# Minibinder edits against a DUF600 family protein

The target was a DUF600 family protein from Eubacteriales.

Target sequence: MIFEDAFTEKQSEIISMFLEVIGDNVDTIYVFIQSDEWSAMETCAFGVKGSILGNLEAGISDKDILEIFDVIEDEIIPELEDICKEYDMPMPQEFRYVYNVASGAFDSNYRYGEELSALEDYNSGIEAQKWIDSFKV

Starting binder sequence: MLTEEEILKEVRRALSILAYLAMQERGEESEELKREVAEELAELFGISVEEVEEAFRYTMSGGISARDFYEALERFRQ

Co-folded model of the target and the binder:
Amino acid sequence: MIFEDAFTEKQSEIISMFLEVIGDNVDTIYVFIQSDEWSAMETCAFGVKGSILGNLEAGISDKDILEIFDVIEDEIIPELEDICKEYDMPMPQEFRYVYNVASGAFDSNYRYGEELSALEDYNSGIEAQKWIDSFKV
Amino acid sequence: MLTEEEILKEVRRALSILAYLAMQERGEESEELKREVAEELAELFGISVEEVEEAFRYTMSGGISARDFYEALERFRQ
Repeated sequence: MIFEDAFTEKQSEIISMFLEVIGDNVDTIYVFIQSDEWSAMETCAFGVKGSILGNLEAGISDKDILEIFDVIEDEIIPELEDICKEYDMPMPQEFRYVYNVASGAFDSNYRYGEELSALEDYNSGIEAQKWIDSFKV
Repeated sequence: MLTEEEILKEVRRALSILAYLAMQERGEESEELKREVAEELAELFGISVEEVEEAFRYTMSGGISARDFYEALERFRQ
């Protein structure tokens, strides 16, 4: 198994957790993760009939969302770190996912520590909101 | 009782929850959850919930760092 296969397989587990909690009304899943040894910030949003909604408006409980975030931080992130270490690859500190429910198209983008540390006044909450807003018409 | 590492992990988890809920418009149920998380931190640090909320507001205005949140909470303990 090559690095990209191992890394992508682990990331797909995140999308699978969201697929188990969304209703039929959701057509797109947006996930933003910022994680390093000092910080953990996750957020998500849901495409519904041309709108981008938070979890409650999309019919998904806070409990379900926060349980997914716990698994991301307690299991997925450490496993991704182990994969990166095994293959001598850098670990991303920022993950941006867009998943189309109908097509199964999965778009992932990453930023790394050197890149983030070069930014003046980085705030993961602001970055996430700007990113999610970029998909709104 | 808890190591610094274990305390930081709890602070990091609490920050993740509080930050997510704060970025969303929420009803009464989410306010209860925020309060519960803040009460757990208040007990852990021996400070008031209002002091936890103040430390959180400070942290949200910066880089949303668990280290910064931990340090802000510690300052109220003294």

All structures and outcomes below were computed predictions, not laboratory measurements.

## 1. Binder position 21

The first edit was L to A at position 21, in helix 1, where leucine grazed target D62. Predicted binding dropped, and the starting design remained the incumbent. The variant could not be placed reliably on the target. Leucine's bulk may have supported the interface or the binder's fold more than its light contact suggested.

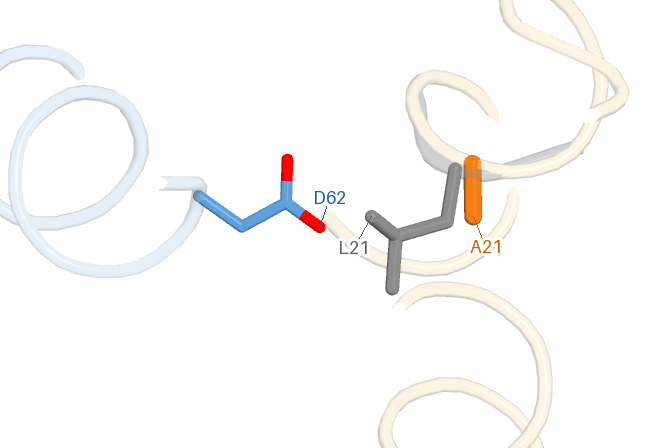
L to A at position 21 beside target D62, with the old side chain gray, the new one orange and target residues blue. In every panel, a dashed line is a polar contact in that particular model; the text follows the consensus of the predictions, so the two can differ.

## 2. Binder position 60

This design changed M to F at position 60, in helix 3, whose backbone hydrogen-bonded to target N123. Of the two, the variant was the better predicted binder, and it became the incumbent. F60 kept the same bond, so the contacts did not explain the gain. The aromatic ring may have improved packing within the binder.

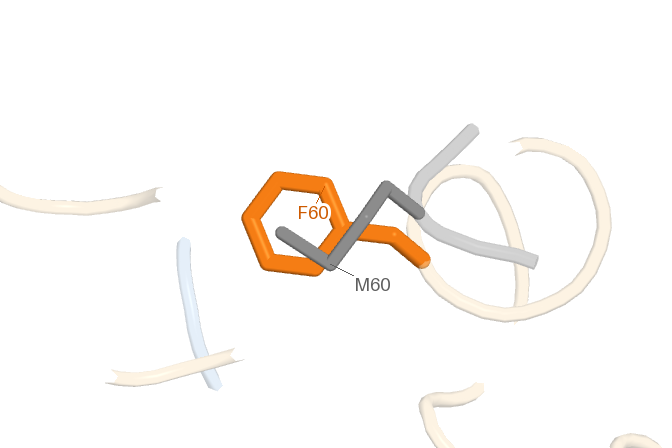
M to F at position 60, with no target residue close enough to be drawn.

## 3. Binder positions 27 and 38

Two edits came together: G to S at position 27, in a loop, and A to Y at position 38, in helix 2. Neither original residue contacted the target consistently. The variant showed better predicted binding, and both edits were carried forward.

S27 brushed target L56 and D62, while Y38 formed no lasting contact. Binder L21 and E29 now packed against target D62, and E29 hydrogen-bonded to its backbone. Binder S30 lost its hydrogen bond to that residue, and binder M23 left target M41. The rearrangement around D62 may have helped, but neither edit could be credited alone.

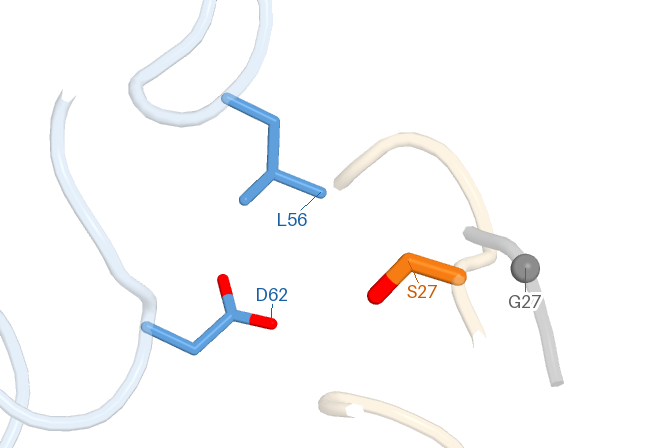
G to S at position 27, with target L56 and D62.

## 4. Binder position 29

The edit was E to N at position 29, in helix 2. Glutamate had packed against target D62, despite their shared charge, and hydrogen-bonded to the backbone of D62 and K63. The asparagine form was predicted to grip the target less tightly, so the incumbent stood.

N29 only skimmed target L56. Binder L21 lost its packing on target D62 and binder Q24 its hydrogen bond to target T43, although binder M23 regained target M41. D62 and K63 begin a target helix, where exposed backbone NH groups suit a carboxylate. The shorter, neutral asparagine probably could not fill that role.

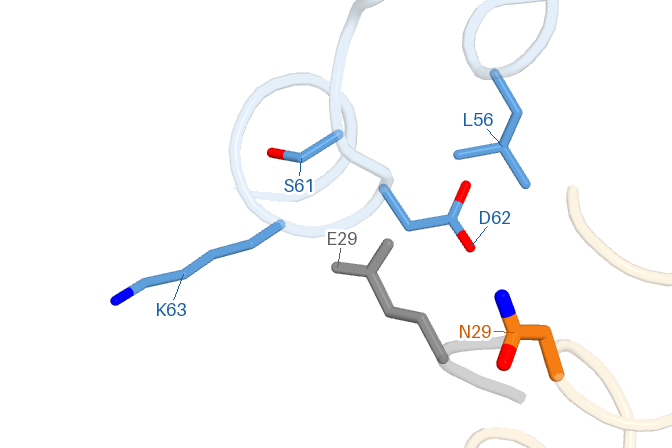
E to N at position 29, with target L56, S61, D62 and K63.

## 5. Binder position 29

This design changed E to R at position 29, again replacing the glutamate bonded to the backbone of target D62 and K63. With this edit, predicted binding went down sharply, and the incumbent was kept. R29 found no stable partner, and binder L21, M23 and Q24 changed contacts as they had with asparagine. Arginine might have paired with acidic D62, but its side chain cannot accept backbone hydrogen bonds, which apparently mattered more than relieving the charge repulsion.

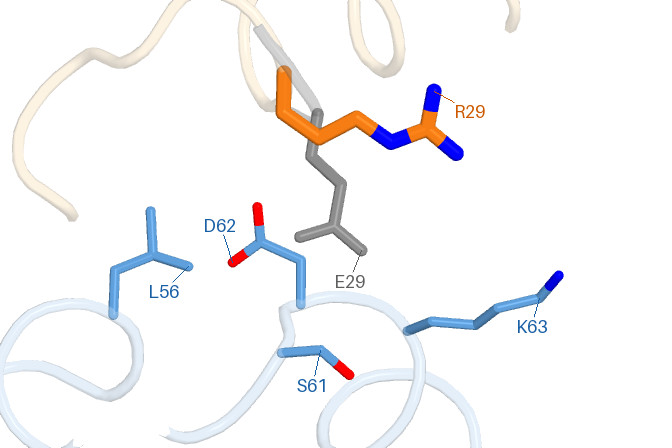
E to R at position 29, with target L56, S61, D62 and K63.

## 6. Binder position 67

The edit tried was R to K at position 67, in helix 4, where arginine lay against target W38. Modelled binding held steady, and the edit was not adopted. K67 packed on the same tryptophan, suggesting that either long, positively charged side chain could cover its ring.

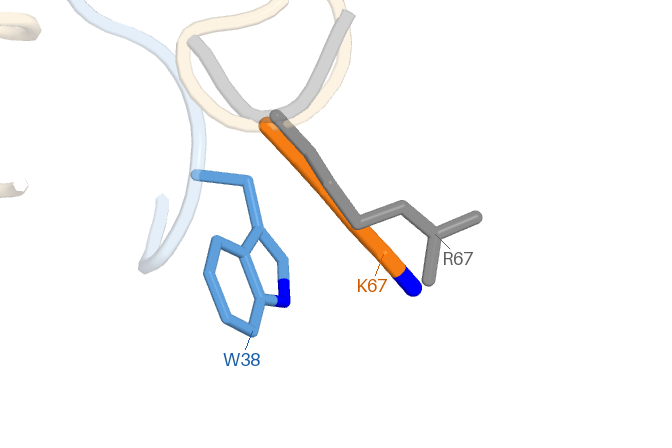
R to K at position 67, with target W38.

## 7. Binder position 65

This design changed S to T at position 65, a loop site in light contact with target W38 and S39. Of the two, the incumbent was the better predicted binder and was retained. T65 touched the same residues just as lightly, but hydrogen bonds disappeared from binder S16 to target E42, binder Q24 to target T43, and the binder F60 backbone to target N123. Threonine's branching next to the backbone may have strained the loop and shifted the binder.

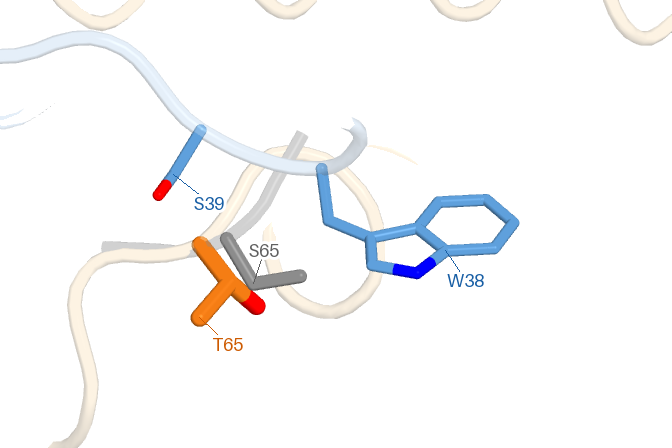
S to T at position 65, with target W38 and S39.

## 8. Binder position 21

The edit was L to W at position 21, where leucine now packed against target D62 and L66. The variant showed much poorer predicted binding and was discarded. No dependable bound arrangement emerged, plausibly because the large indole ring did not fit the space leucine occupied.

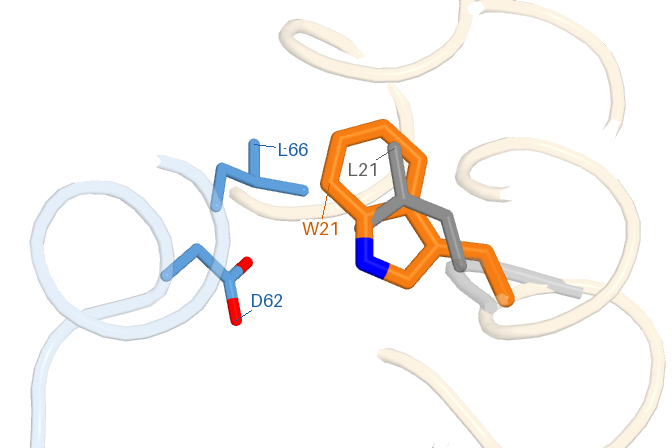
L to W at position 21, with target D62 and L66.

## 9. Binder position 64

This design changed I to L at position 64, a loop residue resting on target N123. The leucine form was predicted to grip about as tightly, and the incumbent stayed. L64 preserved the contact, and binder L8 gained packing on target W38. The site appeared to tolerate either shape of this hydrophobic side chain.

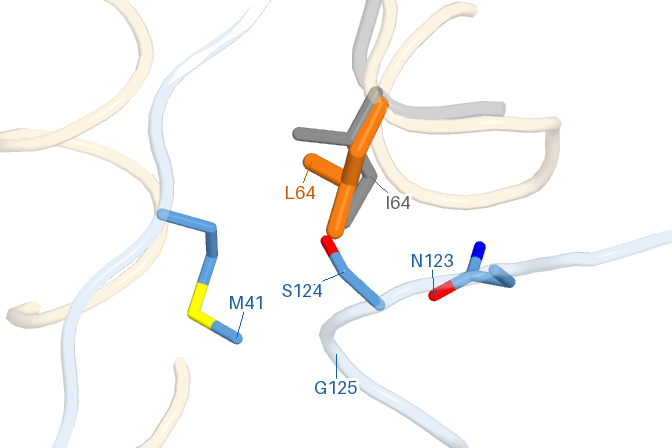
I to L at position 64, with target M41, N123, S124 and G125.

## 10. Binder positions 16 and 24

The edits were S to Y at position 16, in helix 1, and Q to V at position 24, in the following loop. Serine had hydrogen-bonded to target E42, and glutamine to target T43. With both edits made, predicted binding went down steeply, and neither was kept.

The variant's position on the target was uncertain. Tyrosine may have crowded the target strand, and valine's side chain could not replace glutamine's hydrogen bond, but their effects could not be separated.

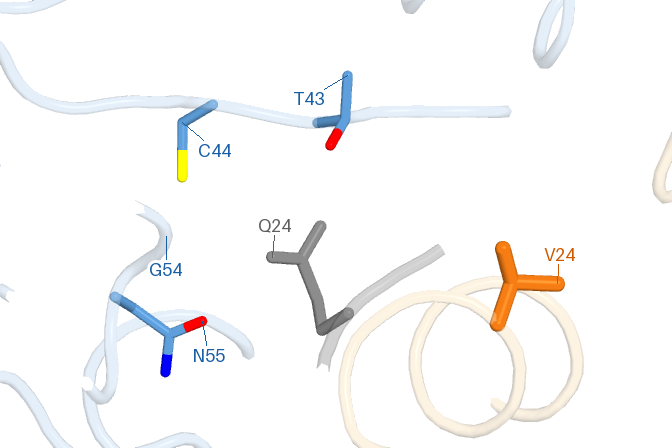
Q to V at position 24, with the variant laid onto the earlier design's pose beside target T43, C44, G54 and N55.

## 11. Binder position 21

The edit tried was L to V at position 21, replacing the side chain that lay against target D62 and L66. Modelled binding fell greatly, leaving the incumbent in place. The variant lacked a convincing binding mode. Valine is hydrophobic, but it is shorter than leucine and less favorable in helices, and either difference could have contributed.

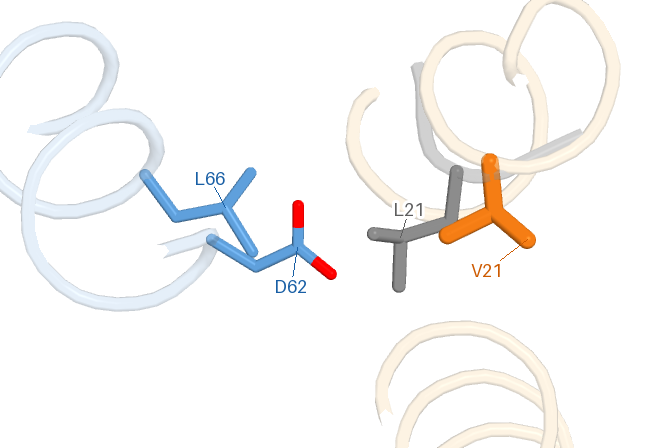
L to V at position 21, with target D62 and L66.

## 12. Binder position 21

This design changed L to I at position 21, the same site facing target D62 and L66. Of the two, the incumbent was by far the better predicted binder and was kept. I21 held no consistent target contact, and binder E29 lost its bonds to the backbone of target D62 and K63, although binder L8 gained packing on target W38. Because isoleucine matches leucine in size, the substitutions at this site together suggested a need for leucine's particular shape.

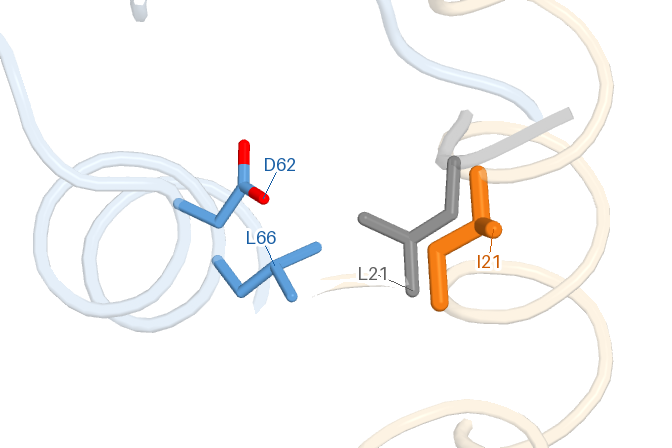
L to I at position 21, with target D62 and L66.

## 13. Binder position 17

The edit was I to T at position 17, in helix 1, where isoleucine packed against target L66. The variant showed essentially unchanged predicted binding and was not carried forward. T17 still contacted L66, perhaps through its methyl group. Binder R13 gained a salt bridge to target D74 and binder S16 a hydrogen bond to target E73, possibly offsetting the loss of binder R12's salt bridge to E73.

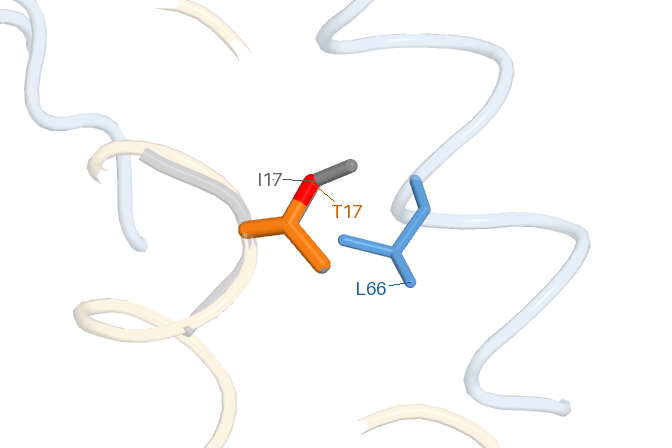
I to T at position 17, with target L66.

## 14. Binder position 20

This design changed Y to V at position 20, in helix 1. Tyrosine had packed against target T43, C44, N55, I65, L66 and F69 and hydrogen-bonded to N55. The valine form was predicted to grip far less tightly, and the incumbent stood. No trustworthy placement was found. Valine probably left this largely hydrophobic pocket underfilled, and it had no hydroxyl to offer N55.

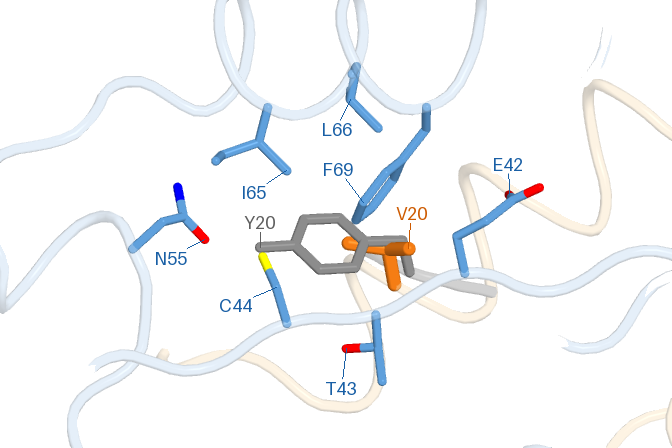
Y to V at position 20, with target E42, T43, C44, N55, I65, L66 and F69.

## 15. Binder position 25

The edit was E to P at position 25, a loop site where glutamate sat near the similarly charged target E57. With this edit, predicted binding went down, and the incumbent was retained. P25 lightly touched target L56, and neighboring binder Q24 lost its hydrogen bond to target T43. Proline's rigid backbone may have distorted the loop, outweighing any relief from repulsion.

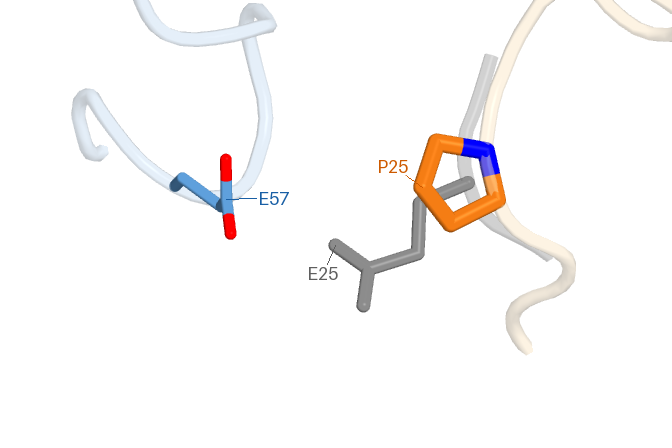
E to P at position 25, with target E57.

## 16. Binder position 65

The edit tried was S to N at position 65, where serine grazed target W38 and S39. Modelled binding rose, and the variant became the incumbent. N65 made similarly faint contact, while binder R12 gained a hydrogen bond to the backbone of target E37. The benefit was probably indirect: asparagine, which lacks threonine's branching next to the backbone, may have favored a suitable loop shape.

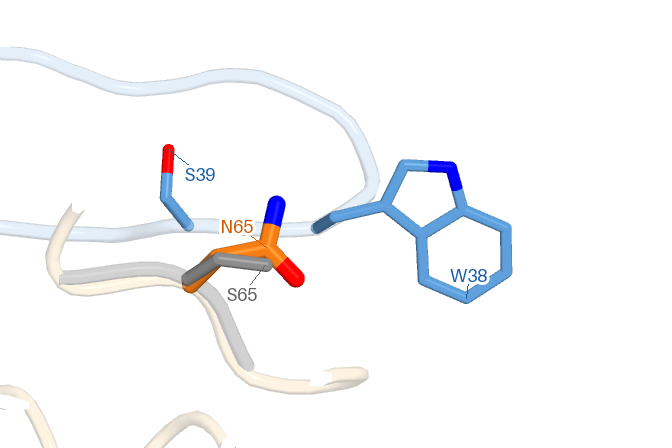
S to N at position 65, with target W38 and S39.

## Final design

Design 16 was the best overall. It combined G to S at position 27, A to Y at position 38, M to F at position 60 and S to N at position 65. Its interface was modelled with confidence, and its predicted binding was far better than that of the starting design.

Final binder sequence: MLTEEEILKEVRRALSILAYLAMQERSEESEELKREVYEELAELFGISVEEVEEAFRYTFSGGINARDFYEALERFRQ

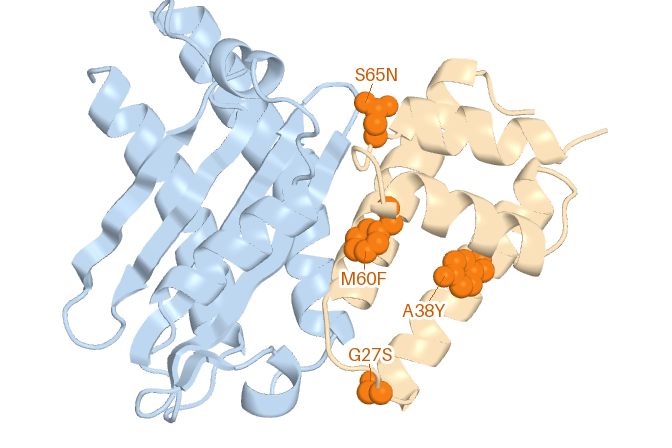
The final complex, with the target pale blue, the binder pale orange and side chains that differ from the start as orange spheres.

## What the predictions favored

The predictions favored tyrosine at binder position 20, filling the pocket around target C44, I65 and F69 and bonding to N55, and leucine at 21 against target D62. They also favored glutamate at binder position 29, capping the target helix at D62 and K63. Binder Q24's bond to target T43 was lost in several designs predicted to bind less well, suggesting a need for a polar side chain there.

Binder R12 and R13, never edited, supplied positive charge to target E73 and D70, and R12 also bonded along target S35 to S39. The backbones of binder F60 and G62 held target N123, and that of binder A66 held target W38. Phenylalanine at binder position 60, asparagine at 65 and the pair S27 and Y38 improved predicted binding, probably indirectly. Isoleucine or threonine served at 17, isoleucine or leucine at 64, and arginine or lysine at 67.

The predictions argued against changing leucine's size or shape at 21, shrinking Y20, and placing proline at 25, threonine at 65, or tyrosine at 16 together with valine at 24. They also disfavored replacing E29 to relieve its apparent charge conflict, since its hydrogen bonds to the target backbone seemed to matter more.